Antibody variants against a Clostridium Se/S carrier-like protein

The target was the putative Se/S carrier protein-like domain-containing protein from Clostridium.

Target sequence: MKEYYIIIFKNTHDVINGEKFLKEKGVKVNVMPTPALITQSCGISIKIDSEYIDMVKKFVEQDQLVVKNIYRRNDRGYTQL

Starting antibody Fv, numbered sequentially along each of VH and VL: VH: EVQLVQSGAEVKKPGSSVKVSCKASGGTKDSYEVSWVRQAPGQGLEWMGGIIPVYDFPNYAQKFQGRVTITADESTSTAYMELSSLRSEDTAVYYCARKVYKPDHDEISWGQGTLVTVSS VL: NFMLTQPHSVSESPGKTVTISCTRSSGSIGDDDVYWYQQRPGSAPTTVIYRNTNRPSGVPDRFSGSIDSSSNSASLTISGLKTEDEADYYCQSDDDERDAWVFGGGTKLTVL

Folding the sequences together gives this model.
Amino acid sequence: MKEYYIIIFKNTHDVINGEKFLKEKGVKVNVMPTPALITQSCGISIKIDSEYIDMVKKFVEQDQLVVKNIYRRNDRGYTQL
Amino acid sequence: EVQLVQSGAEVKKPGSSVKVSCKASGGTKDSYEVSWVRQAPGQGLEWMGGIIPVYDFPNYAQKFQGRVTITADESTSTAYMELSSLRSEDTAVYYCARKVYKPDHDEISWGQGTLVTVSS
Amino acid sequence: NFMLTQPHSVSESPGKTVTISCTRSSGSIGDDDVYWYQQRPGSAPTTVIYRNTNRPSGVPDRFSGSIDSSSNSASLTISGLKTEDEADYYCQSDDDERDAWVFGGGTKLTVL
Repeated sequence: MKEYYIIIFKNTHDVINGEKFLKEKGVKVNVMPTPALITQSCGISIKIDSEYIDMVKKFVEQDQLVVKNIYRRNDRGYTQL
Repeated sequence: EVQLVQSGAEVKKPGSSVKVSCKASGGTKDSYEVSWVRQAPGQGLEWMGGIIPVYDFPNYAQKFQGRVTITADESTSTAYMELSSLRSEDTAVYYCARKVYKPDHDEISWGQGTLVTVSS
Repeated sequence: NFMLTQPHSVSESPGKTVTISCTRSSGSIGDDDVYWYQQRPGSAPTTVIYRNTNRPSGVPDRFSGSIDSSSNSASLTISGLKTEDEADYYCQSDDDERDAWVFGGGTKLTVL
């Protein structure tokens, strides 16, 4: 399978703001249901392709994007970053 | 100020279904959530479920799971709530509430309410 | 799931201050945003506090919201009470984990 990343947010407000911000920065995003194994988070999350992960990490580091966690998905499953 | 206009009052028989609409009169380009809340005579507010239309992400209160369906049509700025297998205890005023996510605040508006009477 | 508990009724005289509590049964009151709604008889609810402490445009500054972690509660405070404040008041919390709304039982405010 093609590797991708899932951005986990605390609440729906943060998902909506995060999607808007990422789209404005040119990041291709897909909102999706949060995987069942990821608990204590809101029920929707943002999927991004691997080409955007370094850009997203910078936004988080610079406090421009507020996230709870980021997971990598590949053939081995989910790995929290 | 945006108004939410709901469909008119309905009288229903037990076992039938009702579909209530909620139309926003001053649309928004911001993302929003629509919740459905009912109030039986003399009782408090009870959340039934909601939807985030742009994500087609409905969610339902456990009590109504299997009887309620919430949908939205973004092209008409209208949300719908359908409640099936009606019983006399479903007699209530049904409200839609819309939370609009703006950059620095939330705007929460309420529809005028729709009385649904389920007569035996 | 958690529950929100409000007093059934409160009363106070015009010009005075009243506080309506909203106590959360499990988890922390600070984990999820709290909203307050006013409902006059025969009318739809209106929003008086959003996201714990904020007033929508047009809501008088005599309405205020607060959070108290030690009692695990939210509060709506109305100062300078007016007879027009006589209404039912509901707290509501988002339950972000369940993508749901939880309402308190409501409080009838009487202005004597």

Every structure and outcome here was a computational prediction, and none came from a laboratory measurement.

The first trial, VH tyrosine 55 to histidine, was predicted to be harmful. In CDR-H2, Tyr55 had hydrogen-bonded to target Glu19 and packed against Glu19, Val31 and Ile44. The variant could not be placed reliably, perhaps because the smaller, more polar ring could not span that patch.

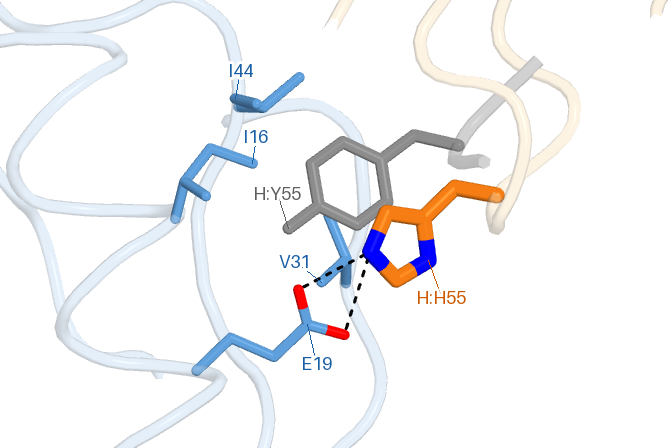
VH tyrosine 55 (gray) to histidine (orange), with target Ile16, Glu19, Val31 and Ile44 in blue. The close-ups each come from a single predicted structure, whose polar contacts are dashed; some don't hold up in repeat predictions, and the text doesn't count them.

With VH isoleucine 52 changed to tyrosine, computed binding went down. This CDR-H2 isoleucine had only grazed target Thr12 and Ile44. The variant's pose was uncertain, but a bulky ring may have fitted poorly there.

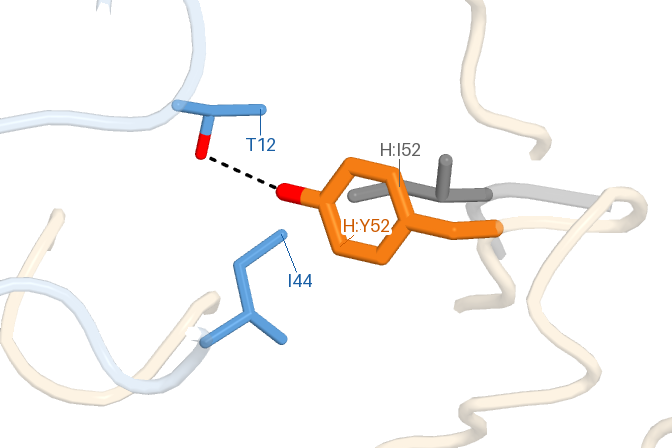
VH isoleucine 52 to tyrosine, with target Thr12 and Ile44.

Changing VL aspartate 96 to leucine was expected to reduce affinity. Asp96, in CDR-L3, had rested against target Asn11, and the variant gave no dependable pose. A hydrocarbon side chain probably suited that polar neighbour less well. The starting design remained the parent sequence.

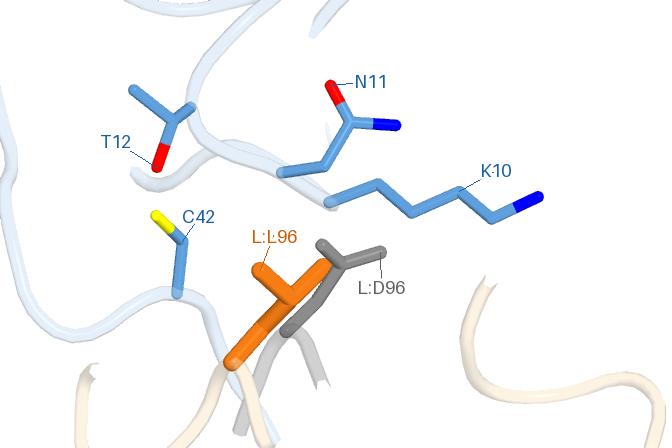
VL aspartate 96 to leucine, with target Lys10, Asn11, Thr12 and Cys42.

The next replacement, VL aspartate 33 to tyrosine, was predicted to be helpful. Asp33 in CDR-L1 had made no steady target contact, whereas tyrosine packed against His13 on the target helix. The larger aromatic side chain apparently bridged a gap, and it entered the parent sequence.

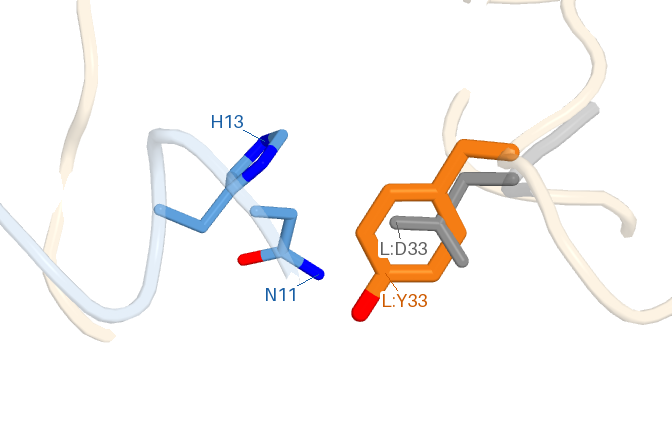
VL aspartate 33 to tyrosine, with target Asn11 and His13.

When VH serine 31 was changed to proline, computed binding went up. Both residues lay against target Ile16, while VH Phe57 gained a contact with target Pro33. Proline may have stiffened CDR-H1 and offered Ile16 a less polar partner. It was carried forward.

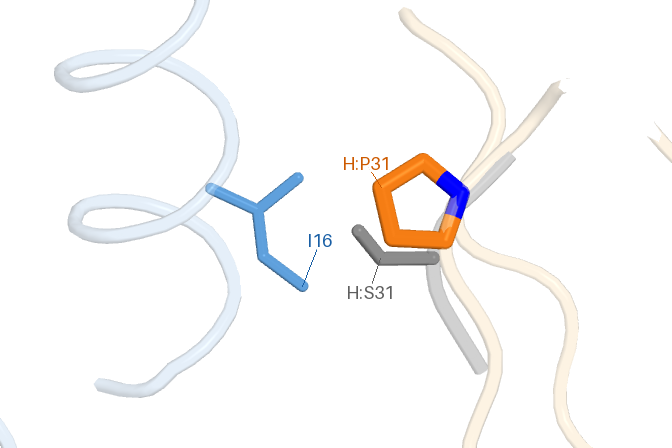
VH serine 31 to proline, with target Ile16.

VL glycine 30 to glutamate was predicted to be very harmful and was dropped. Either residue merely brushed target Lys10, so the contacts did not explain the result. CDR-L1 may have needed a backbone shape that glycine adopts more easily.

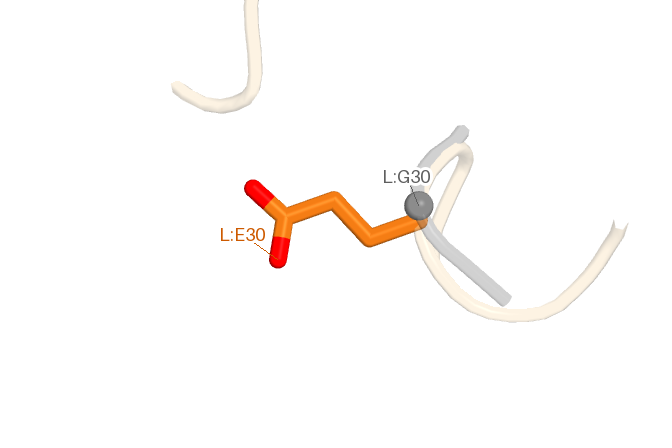
VL glycine 30 to glutamate, with no target residue close enough to draw.

Changing VH tyrosine 55 to asparagine was expected to reduce affinity greatly. No reliable pose emerged in place of tyrosine's hydrogen bond to target Glu19 and its packing against Val31 and Ile44. Asparagine and histidine can both form hydrogen bonds, which suggested that tyrosine's reach and broad ring mattered. Tyr55 stayed.

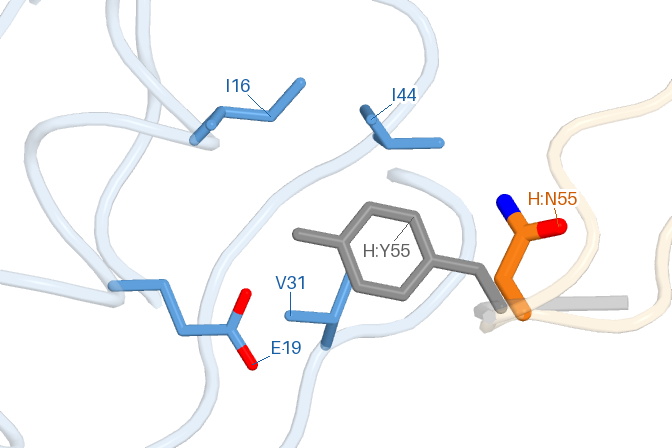
VH tyrosine 55 to asparagine, laid onto the parent's pose, with target Ile16, Glu19, Val31 and Ile44.

With VH valine 100 changed to threonine, computed binding went down sharply. This CDR-H3 valine had no steady target contact and the variant's placement was uncertain, leaving no explanation at the interface. As the residues are similar in size, the added hydroxyl may have disturbed the loop's own packing. Valine was retained.

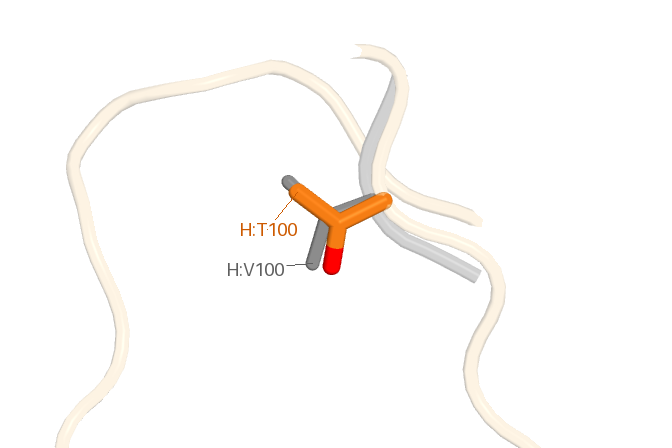
VH valine 100 to threonine, with no target residue close enough to draw.

A trial combining VH lysine 29 to serine with VH lysine 99 to arginine was expected to enhance affinity. Position 29 in CDR-H1 had no steady target contact before or after, while position 99 in CDR-H3 went from none to grazing target His13. Elsewhere, VL Tyr35 gained a hydrogen bond to His13, and VL Asp96 lost its hydrogen bonding to target Thr12. Neither replacement could be credited alone, and both joined the parent sequence.

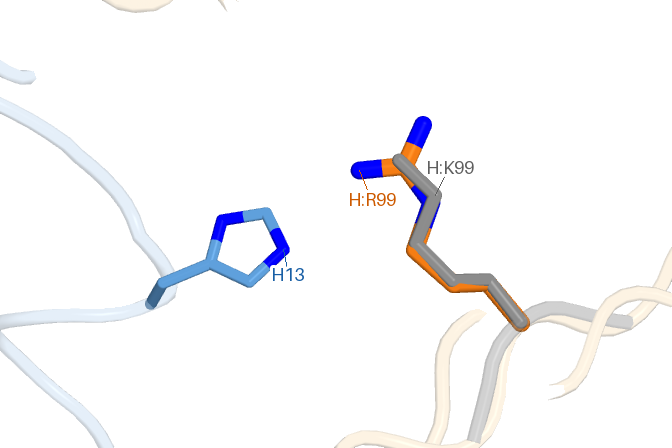
VH lysine 99 to arginine, with target His13.

Pairing VH tyrosine 55 to histidine with VH arginine 99 to tyrosine was predicted to be strongly harmful. Tyr55 had engaged target Glu19, Val31 and Ile44, and Arg99 had lightly touched His13, but the variant could not be positioned with confidence. Histidine had already fared poorly alone, while the effect of Tyr99 was not isolated. Neither was kept.

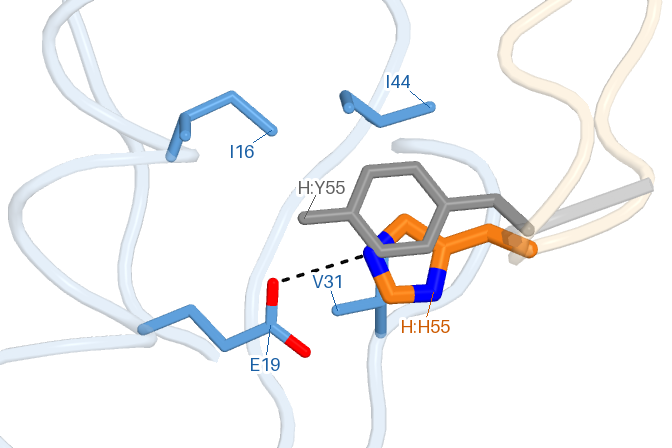
VH tyrosine 55 to histidine, with target Ile16, Glu19, Val31 and Ile44.

VH tyrosine 101 to asparagine, together with VL arginine 51 to leucine, sent computed binding far down. Tyr101 in CDR-H3 had covered target Thr12, His13 and Ile16, and Arg51 in CDR-L2 had lain against His13. The variant had no trustworthy pose. Either replacement might have loosened the hold on the helix, and both were discarded.

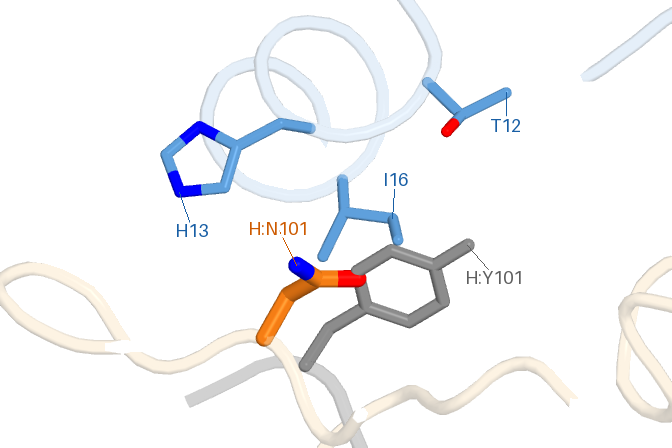
VH tyrosine 101 to asparagine, with target Thr12, His13 and Ile16.

On its own, VH tyrosine 101 to leucine was expected to reduce affinity substantially. Where tyrosine had packed across target Thr12, His13 and Ile16, leucine left the complex uncertain. Hydrophobic character alone seemed a poor substitute for a long, flat aromatic side chain, and the parent sequence kept Tyr101.

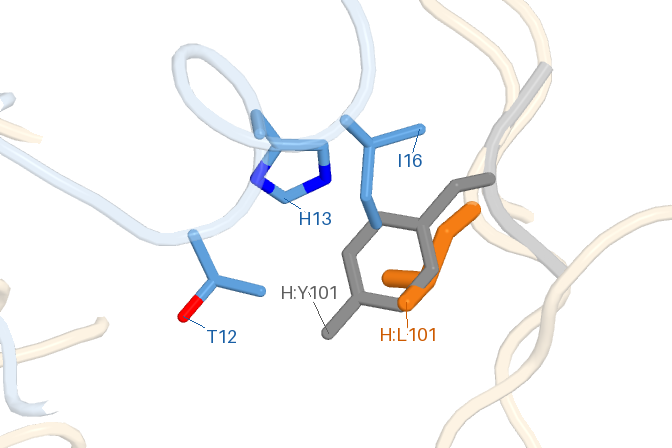
VH tyrosine 101 to leucine, with target Thr12, His13 and Ile16.

Changing VL aspartate 99 to asparagine was predicted to be helpful. This CDR-L3 position kept its contact with target Gly43 and added a hydrogen bond to Thr12, although VL Tyr35 lost its bond to target His13. A neutral amide, able to donate as well as accept hydrogen bonds, may have suited the site better than a carboxylate. Asn99 was adopted.

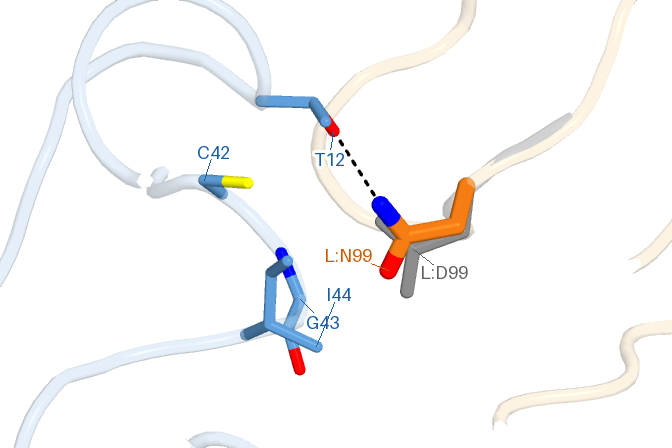
VL aspartate 99 to asparagine, with target Thr12, Cys42, Gly43 and Ile44.

VL glutamate 97 to methionine was predicted to be harmless, leaving computed binding about level. Glu97 in CDR-L3 had hydrogen-bonded to the backbone of target Gln40, whereas methionine packed against that residue. One interaction apparently made up for the other, and the parent sequence was left unchanged.

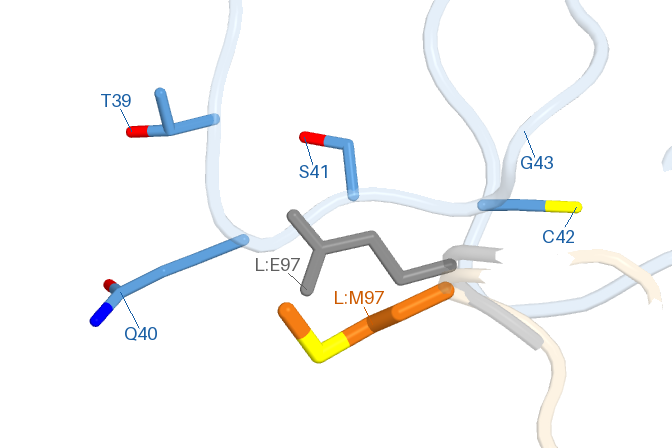
VL glutamate 97 to methionine, with target Thr39, Gln40, Ser41, Cys42 and Gly43.

After VH proline 58 was changed to isoleucine, computed binding went up. Neither residue contacted the target steadily, but neighbouring VH Phe57 gained packing against target Gly43, while VL Asp96 lost a backbone hydrogen bond to that glycine. Removing proline may have let CDR-H2 settle differently. Ile58 was carried forward.

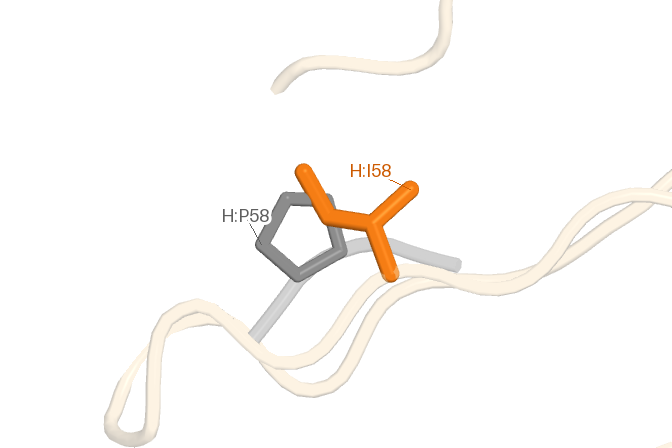
VH proline 58 to isoleucine, with no target residue close enough to draw.

Changing VH isoleucine 52 to asparagine was expected to reduce affinity severely. Both residues only skimmed target Thr12. VH Phe57 lost its contact with target Gly43, while VL Asp96 regained its backbone bond there and VL Glu97 met target Thr39. Taken with the tyrosine trial, this suggested that a medium-sized aliphatic residue at position 52 supported CDR-H2. Isoleucine stayed.

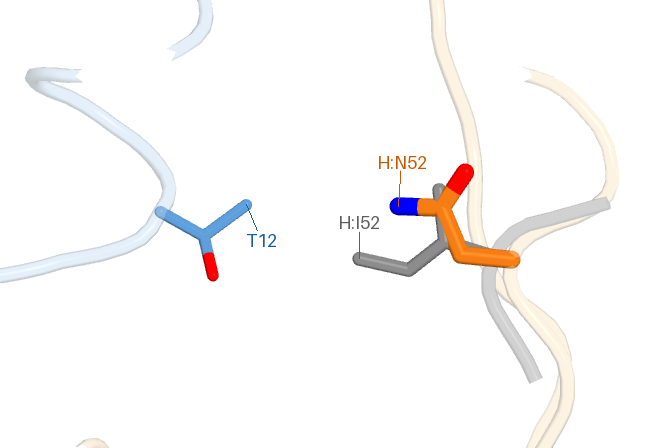
VH isoleucine 52 to asparagine, with target Thr12.

The best design overall was: VH: EVQLVQSGAEVKKPGSSVKVSCKASGGTSDPYEVSWVRQAPGQGLEWMGGIIPVYDFINYAQKFQGRVTITADESTSTAYMELSSLRSEDTAVYYCARRVYKPDHDEISWGQGTLVTVSS VL: NFMLTQPHSVSESPGKTVTISCTRSSGSIGDDYVYWYQQRPGSAPTTVIYRNTNRPSGVPDRFSGSIDSSSNSASLTISGLKTEDEADYYCQSDDDERNAWVFGGGTKLTVL

It carried VH Ser29, Pro31, Ile58 and Arg99 with VL Tyr33 and Asn99. Its computed binding was far better than that of the starting design, and its interface was predicted with confidence.

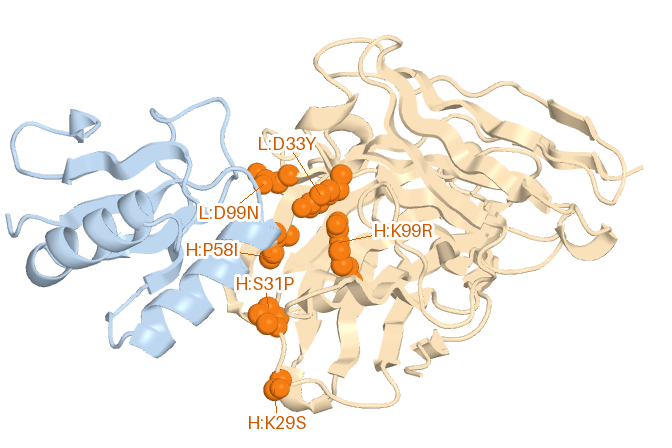
The final complex, with the target pale blue, the binder pale orange and side chains that differ from the start as orange spheres.

Against this target, the predictions favored aromatic side chains over the helix and adjoining strands. VH Tyr55 packed against target Ile16, Val31 and Ile44 while hydrogen-bonding to Glu19, and VH Tyr101 covered target Thr12, His13 and Ile16. VL Tyr33 added a ring against target His13, and VH Pro31 gave Ile16 a compact nonpolar partner. VH Phe57 lay on target Gly43 and Ile44, and VH Asp106 and VL Arg51 met His13, although these binder positions were never varied alone.

Along the target's loops, the predictions favored polar residues: VL Asp96 beside target Asn11, and neutral VL Asn99, which in the final model hydrogen-bonded to the backbone of target Gly43. VL position 97 accepted glutamate or methionine. Behind the main contacts, they favored isoleucine at VH 52 and 58, valine at VH 100, glycine at VL 30, and VH Ser29 and Arg99 as a pair. The changes to avoid, by these predictions, were shrinking VH Tyr55 or Tyr101, putting leucine at VL 96 or glutamate at VL 30, adding bulk at VH 52, and making VH 52 or 100 polar.